Changes to a nanobody against a bacterial GCN5-related N-acetyltransferase

The target, a bacterial GCN5-related N-acetyltransferase: MPLTWREATAADLPLLAEWNHQLIRDEGHRNAMTVPELIERMQGWLRAEYQAIVFCAAGEPVAYALYRHDDESLYLRQFFVRRDRRRLGLGRAAITALRHEIWPQETRLTLDVLCGNTAGIAFWHAVGYRDYCLTLEIPPA

The starting nanobody, numbered sequentially along its chain: QVQLQESGGGLVQPGGSLRLSCAASGTGSGLYGVGWYRQAPGKERELVASISRSGSTLYAESVEGRFTISRDNVKNTLYLQMNSLKPEDTAMYYCRDIGRNSWGQGTQVTVSS

Computed backbone of the complex, before any changes:
Amino acid sequence: MPLTWREATAADLPLLAEWNHQLIRDEGHRNAMTVPELIERMQGWLRAEYQAIVFCAAGEPVAYALYRHDDESLYLRQFFVRRDRRRLGLGRAAITALRHEIWPQETRLTLDVLCGNTAGIAFWHAVGYRDYCLTLEIPPA
Amino acid sequence: QVQLQESGGGLVQPGGSLRLSCAASGTGSGLYGVGWYRQAPGKERELVASISRSGSTLYAESVEGRFTISRDNVKNTLYLQMNSLKPEDTAMYYCRDIGRNSWGQGTQVTVSS
């Protein structure tokens, strides 16, 4: 399916925050932020070091990617495909578009994925990411 | 570090034409997704047109049919041909490397009789 893409604007913030709220639940993150709080955080990130790309199919937004440049890498912080459009290859198509049309090829690509997110890990491996390191924690009391 | 330098702006009468250029240096593997943006006084910066590495284009509704974005991947140069200019096209025009999150300094376009 052909995807088009564009940079997100302030008008996209409610949509992206709603999708971020769903992403947090889909991946089992311990983040309790409300949609209004997520709007404010996303706005702050986009005013600073983050960029967001909205992917569209047939004129409808279907996915987004939120990323930043670090000194030696391009870090993908969030990636979400609309729940009713999953398992149609849109996730792989969006990452392909990022890698071939948007992201400079000389840059190392990084992301984090929760250890319990086995479907996410499998997806990232299938699109070309490999394991680099583990973050270990001692949870607070 | 990519550096972007716009040129080709100026004063033009309504109905006239201008061609903007954006020369890029420090691009490493070249330019990927790139675009032209503009900002009029008191308004937010807005997309005018973007073009992917493969040549797929996107235009703002207000400029479609009048403006043409193009790129020269050998010279690492981005162009914007602006025809049938209107006073509402008056703005500072910026070149952007979307993938590297880099902006040029801008070139002023003023459409006035």
């Amino acid at each position: 399916m052909p995807l088009t893409w564009r940079e997100a604007t302030a008008a996209d913030l409610p949509l992206l925050a709603e999708w971020n709220h769903q992403l947090i639940r889909d991946e089992g993150h311990r983040n309790a932020m409300t949609v209004p709080e997520l709007i404010e955080r996303m706005q702050g990130w986009l005013r600073a070091e983050y960029q967001a790309i909205v992917f569209c199919a047939a004129g409808e937004p279907v996915a987004y990617a939120l990323y930043r440049h670090d000194d030696e890498s391009l870090y993908l912080r969030q990636f979400f495909v609309r729940r009713d459009r999953r398992r149609l290859g849109l996730g792989r198509a969006a990452i392909t578009a990022l890698r071939h049309e948007i992201w400079p090829q000389e840059t190392r690509l990084t992301l984090d994925v929760l250890c319990g997110n086995t479907a996410g890990i499998a997806f990232w491996h299938a699109v070309g990411y490999r394991d680099y390191c583990l973050t270990l924690e001692i949870p607070p009391a | 570090q990519v550096q972007l330098q716009e040129s080709g702006g100026g004063l033009v009468q309504p109905g006239g034409s201008l061609r903007l250029s954006c020369a890029a240096s420090g691009t490493g593997s070249g330019l990927y997704g790139v675009g032209w943006y503009r900002q009029a006084p008191g308004k937010e910066r807005e997309l005018v047109a973007s073009i992917s590495r493969s040549g797929s284009t996107l235009y703002a509704e207000s400029v479609e049919g009048r403006f043409t974005i193009s790129r020269d991947n050998v010279k690492n140069t981005l162009y914007l041909q602006m025809n049938s200019l209107k006073p509402e096209d008056t703005a500072m025009y910026y070149c952007r490397d979307i993938g590297r999150n880099s902006w040029g300094q801008g070139t002023q376009v003023t459409v006035s009789s």

All structures and outcomes here were predicted by computer, and none was measured in an assay.

Trial 1. S52K placed lysine in the binder's CDR2, where Ser52 lay against target Trp5 and Glu101 and hydrogen-bonded to the glutamate. The predicted complex was far looser than with the starting nanobody, which remained the working design. No reliable binding arrangement emerged. Although lysine could in principle pair with glutamate, its long side chain probably lacked room.

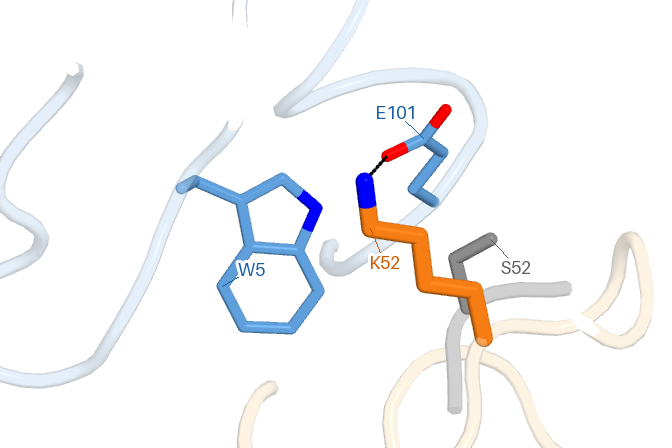
The S52K change beside target Trp5 and Glu101, with the old side chain gray, the new one orange and target residues blue. These views use one predicted model apiece and draw its polar contacts as dashes; only those that persist from model to model count as bonds in the text.

Trial 2. S52L/R100F replaced the same serine with leucine and put phenylalanine in CDR3, where Arg100 rested on target Pro104 and formed a salt bridge with Glu106. Predicted affinity fell sharply, and both changes were discarded. The variant could not be placed with confidence. Crowding at position 52 and loss of the charge pair were both plausible causes, but the trial did not separate them.

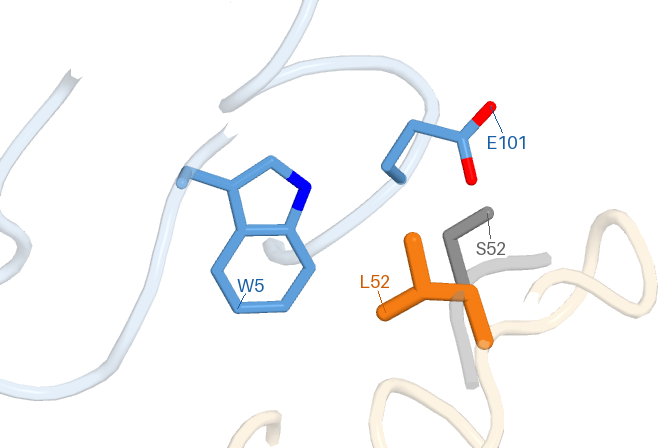
The S52L change with target Trp5 and Glu101.

Trial 3. S52E exchanged the serine next to target Trp5 and Glu101 for glutamate. In short, the prediction was much worse, and serine stayed. The modelled complex was too uncertain for its contacts to be read. The larger side chain may have crowded the site while also bringing a negative charge close to that of target Glu101.

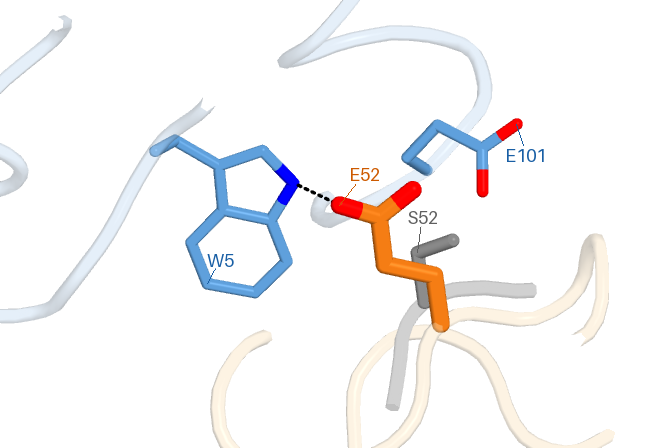
The S52E change with target Trp5 and Glu101.

Trial 4. R53K altered the next CDR2 residue, Arg53, which leaned on target Glu101 and hydrogen-bonded to it through the binder's backbone. The complex was predicted to be about as tight as with the working design, so arginine was retained. Lys53 kept the backbone bond but lost the packing, while the backbone of binder Ile98 gained a bond to target Tyr67. The exchange was probably tolerated because the bond at position 53 did not use the side chain.

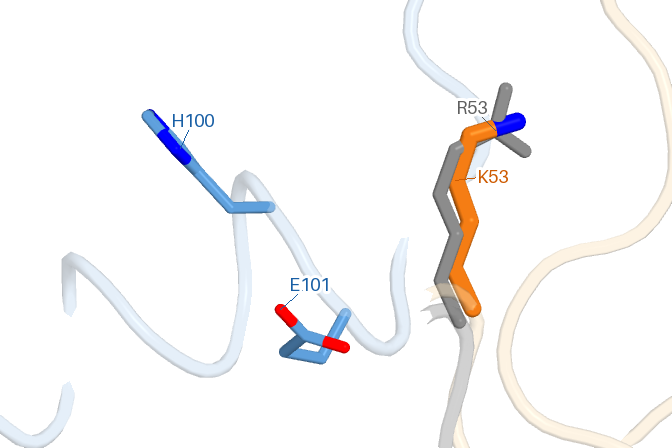
The R53K change with target His100 and Glu101.

Trial 5. G99V added a branched side chain to CDR3 at Gly99, whose backbone hydrogen-bonded to target His69. Computed affinity dropped far below that of the working design, and the change was rejected. No dependable pose was found. Glycine fits tight spaces and adopts backbone angles unfavorable for valine, and either property may have mattered here.

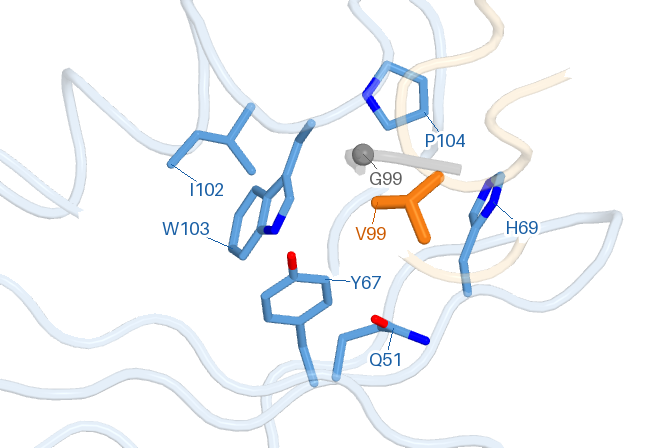
The G99V change among target Gln51, Tyr67, His69, Ile102, Trp103 and Pro104.

Trial 6. S52D put aspartate in place of the serine that contacted target Trp5 and Glu101. The predicted result was far worse, leaving the working design unchanged. The binder's position on the target became uncertain. Aspartate is shorter than glutamate but still larger than serine, so crowding and repulsion from target Glu101 remained likely explanations.

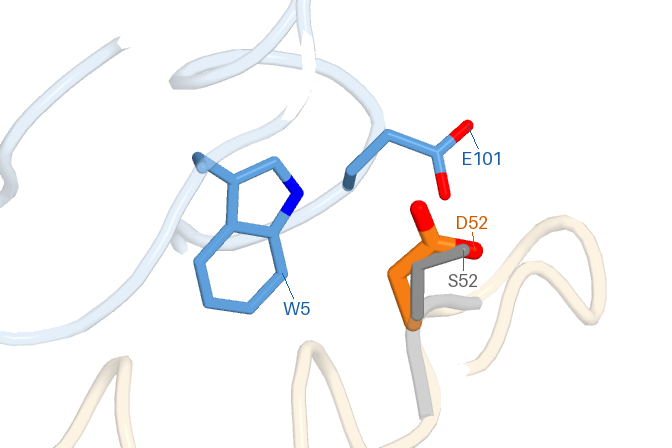
The S52D variant laid onto the working design's pose, with target Trp5 and Glu101.

Trial 7. Y32I removed an aromatic ring from CDR1, where Tyr32 lay along the target from His100 to Gln105, across a helix end and the following loop. The modelled complex was looser than with the working design, and tyrosine was kept. Ile32 still touched target Glu101, Ile102, Trp103 and Pro104 but no longer reached His100 or Gln105. The broad ring apparently covered this surface better than a compact hydrophobic group could.

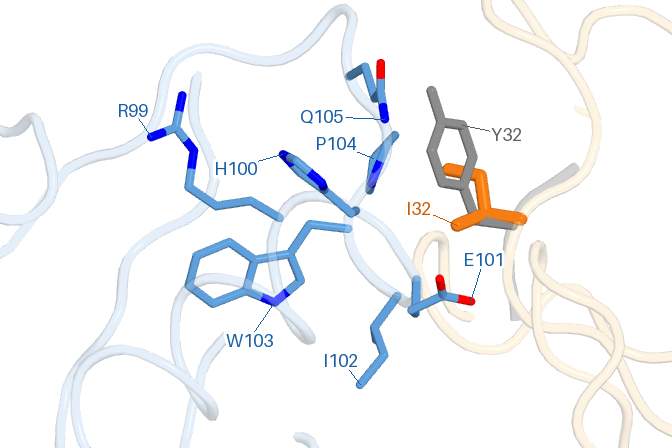
The Y32I change beside the target stretch from Arg99 to Gln105.

Trial 8. R100A shortened the CDR3 arginine that rested on target Pro104 and paired with Glu106. Predicted affinity decreased, so the change was dropped. Ala100 only grazed target His69 and Pro104. Elsewhere, binder Ser29 lost its bond to the backbone of target Gln105 and binder Arg53 lost its packing on target Glu101, although the Ile98 backbone gained a bond to target Tyr67. Losing the salt bridge and arginine's reach probably accounted for the decline.

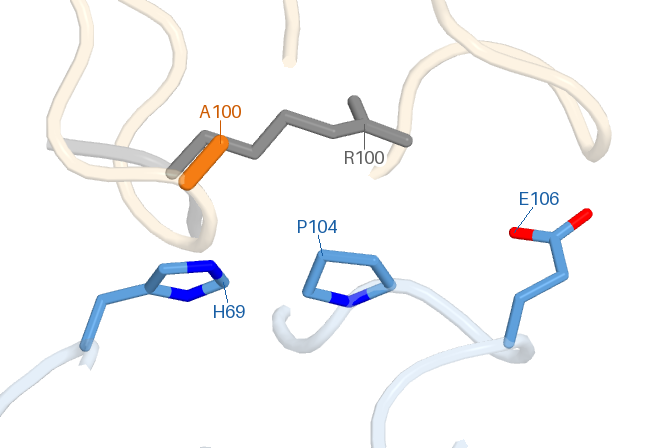
The R100A change with target His69, Pro104 and Glu106.

Trial 9. G99P introduced proline at the CDR3 glycine whose backbone bonded to target His69. Put simply, predicted binding was much worse, and glycine remained. The variant had no trustworthy placement on the target. Proline adds bulk, restricts the backbone and lacks an amide hydrogen, any of which could have disrupted this part of the loop.

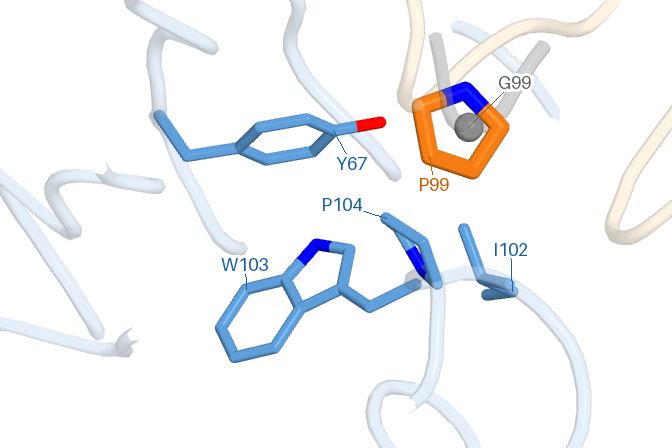
The G99P change with target Tyr67, Ile102, Trp103 and Pro104.

Trial 10. R53Y/N101S changed binder Arg53, which contacted target Glu101, and CDR3 Asn101, which lay against target Gln51. The predicted complex was tighter, and this variant became the working design. Tyr53 preserved the earlier contacts and added a backbone-to-backbone hydrogen bond with target Glu101, while binder Ser101 both touched and hydrogen-bonded to Gln51. The backbones of binder Gly33 and Ile98 gained bonds to target Ile102 and Tyr67, respectively, and Arg100 settled against target His69. Binder Ser29, however, lost its bonds to target Gln105 and Glu106. The gains apparently outweighed that loss, though neither change could be credited alone.

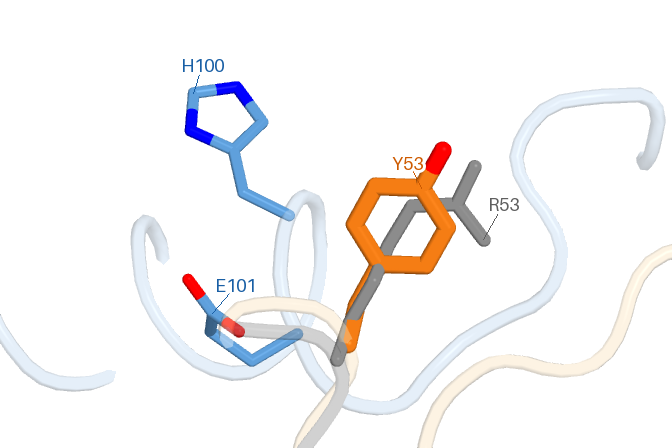
The R53Y change with target His100 and Glu101.

Trial 11. S56G removed the side chain of Ser56, a CDR2 residue with no persistent target contact. Computed affinity increased, and the change was carried forward. Gly56 made no lasting contact either, but in CDR1, Ser29 now lay against target Gln105 and recovered hydrogen bonds to Gln105 and Glu106. Contacts at position 56 did not explain the gain, which may have come indirectly from a freer loop adjusting the binder's fit.

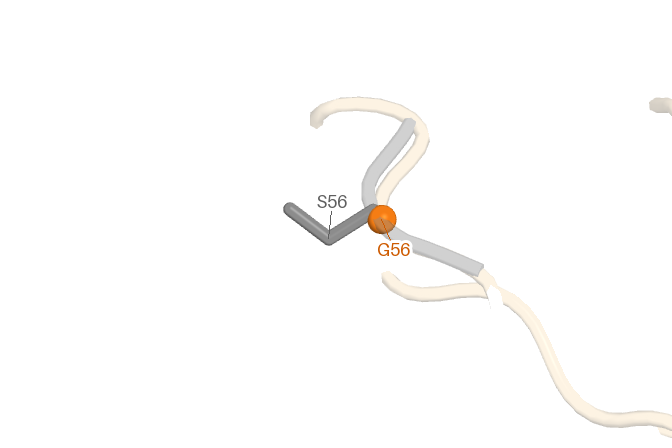
The S56G change, with no target residue close enough to be drawn.

Trial 12. Y53A/I98V trimmed Tyr53, which contacted target Glu101, and CDR3 Ile98, which sat against target Trp5 and Glu7 and bonded through its backbone to Tyr67. The prediction was far worse than for the working design, and neither change was kept. No credible pose resulted. Smaller side chains may have left too little packing surface, but the contribution of each change was unknown.

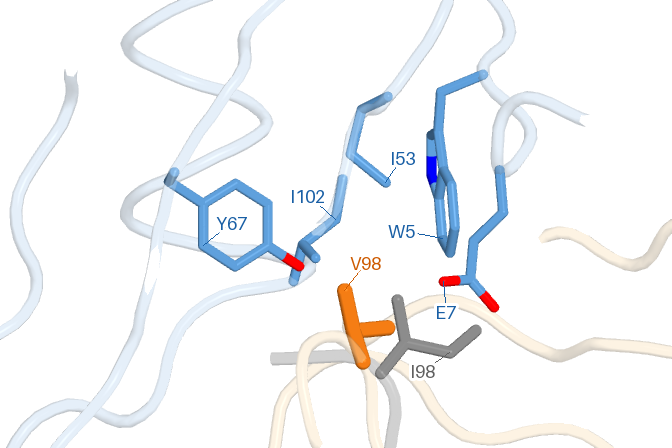
The I98V change, with the variant laid onto the working design's pose, near target Trp5, Glu7, Ile53, Tyr67 and Ile102.

Trial 13. G99D placed aspartate at Gly99, which by now lightly brushed target Tyr67, His69, Leu74, Ile102, Trp103 and Pro104. The complex was expected to be far looser, so the working design stood. The new contacts could not be assigned reliably. A charge would be poorly suited to these largely hydrophobic surroundings, but the similar results with valine and proline suggested a more general need for glycine's small size or flexibility.

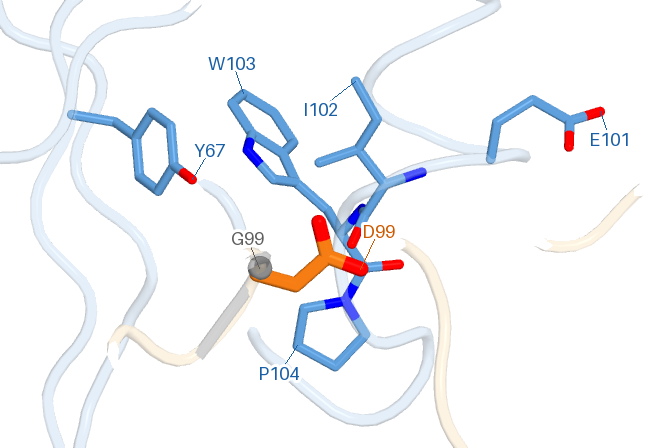
The G99D variant laid onto the working design's pose, with target Tyr67 and Glu101 through Pro104.

Trial 14. S29A/Y53K changed Ser29, which touched and hydrogen-bonded to target Gln105 and Glu106, together with Tyr53, the neighbor of target Glu101. Predicted affinity decreased greatly, and the pair was set aside. Ala29 had no stable target contact and binder Tyr32 lost its packing against Glu101, whereas Lys53 kept the same kinds of contact as tyrosine. This pattern pointed toward loss of the serine hydroxyl, although a cost from replacing Tyr53 could not be excluded.

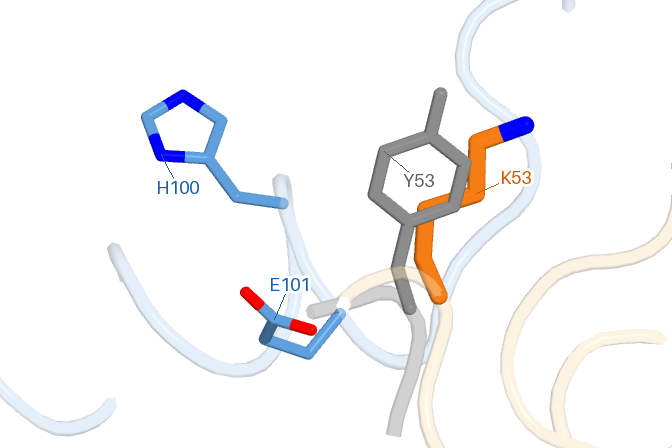
The Y53K change with target His100 and Glu101.

Trial 15. R100Y substituted tyrosine for the arginine that lay on target His69 and Pro104 and formed a salt bridge with Glu106. In brief, modelled binding was much worse, and arginine stayed. Tyr100 maintained the packing but offered Glu106 only a hydrogen bond. Together with R100A, this suggested that the positive charge mattered and that a large neutral side chain could not stand in for it.

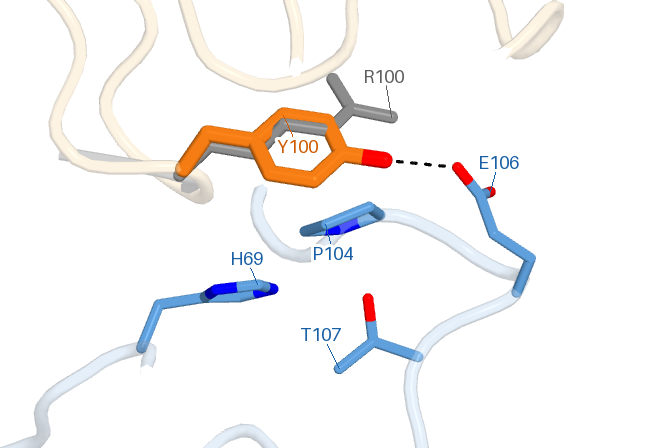
The R100Y change with target His69, Pro104, Glu106 and Thr107.

Trial 16. S52G removed the serine side chain that touched target Trp5 and Glu101 and hydrogen-bonded to the latter. The computed complex was tighter, and the change entered the working design. Gly52 made only glancing contact with those residues, and the hydrogen bond was gone, so no new contact explained the gain. Since every variant with a larger residue here had fared badly, space was probably worth more than the serine's bond.

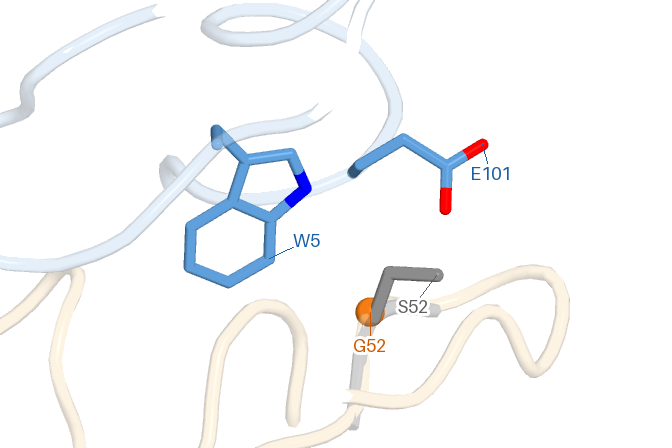
The S52G change with target Trp5 and Glu101.

Trial 17. Y32N/G33I altered adjacent CDR1 residues: Tyr32 covered target His100 through Gln105, and Gly33 made backbone-to-backbone hydrogen bonds with target Glu101 and Ile102. Expected affinity fell steeply, and both changes were rejected. The binder could not be positioned with any certainty. Asparagine may have covered too little surface, and isoleucine may have held the backbones apart, but these effects were not isolated.

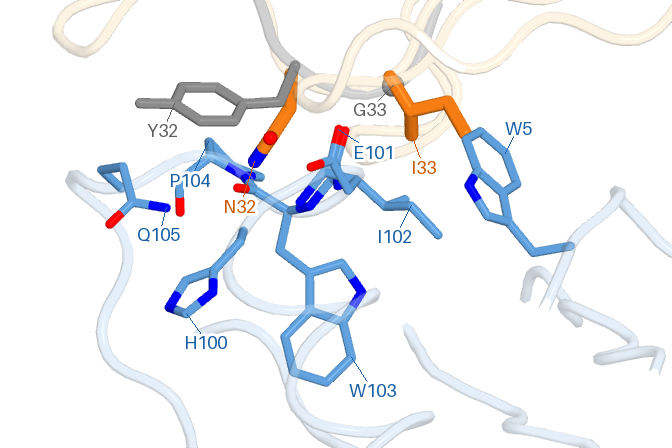
The Y32N/G33I variant laid onto the working design's pose, with target Trp5 and His100 through Gln105.

The best design overall carried S52G/R53Y/S56G/N101S. Its interface was modelled with confidence, and it was predicted to bind far better than the starting nanobody.

Final sequence: QVQLQESGGGLVQPGGSLRLSCAASGTGSGLYGVGWYRQAPGKERELVASIGYSGGTLYAESVEGRFTISRDNVKNTLYLQMNSLKPEDTAMYYCRDIGRSSWGQGTQVTVSS

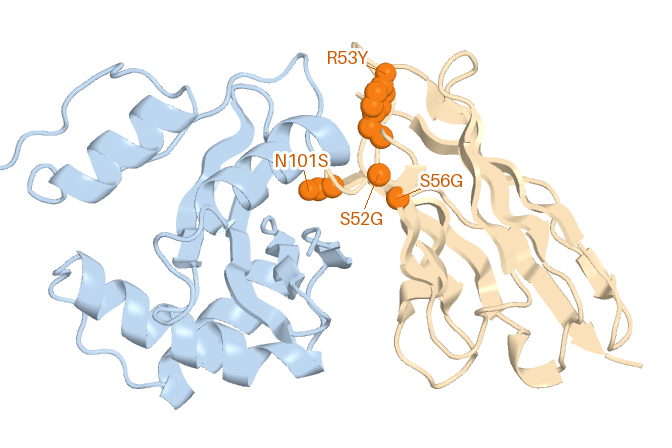
The whole final complex, with the target pale blue, the binder pale orange and side chains that differ from the start shown as orange spheres.

The predictions favored a binder that closely followed the target's helix end and loop from His100 to Glu106. In CDR1, this meant a broad aromatic side chain at position 32, glycine at 33 for backbone pairing, and probably a small hydroxyl side chain at 29. In CDR2, Tyr53 and Ser54 hydrogen-bonded to target Glu101, largely through their backbones, while glycine was preferred at 52 and, apparently indirectly, at 56. In CDR3, the predictions favored glycine at 99 and a positively charged arginine at 100, opposite target Glu106. Binder Ser101, which bonded to target Gln51, was favored jointly with Tyr53.

The target's first strand supplied another patch, where binder Tyr37 and Arg96 made polar contacts with target Glu7, binder Leu58 lay on target Arg6, and binder Ile98 lay on target Trp5 and Glu7. None of these binder residues was changed alone, so their requirements remained less certain. The predictions argued most clearly against anything larger than serine at binder position 52, replacing the glycine at 99, removing the charge at 100, and giving up the ring at 32.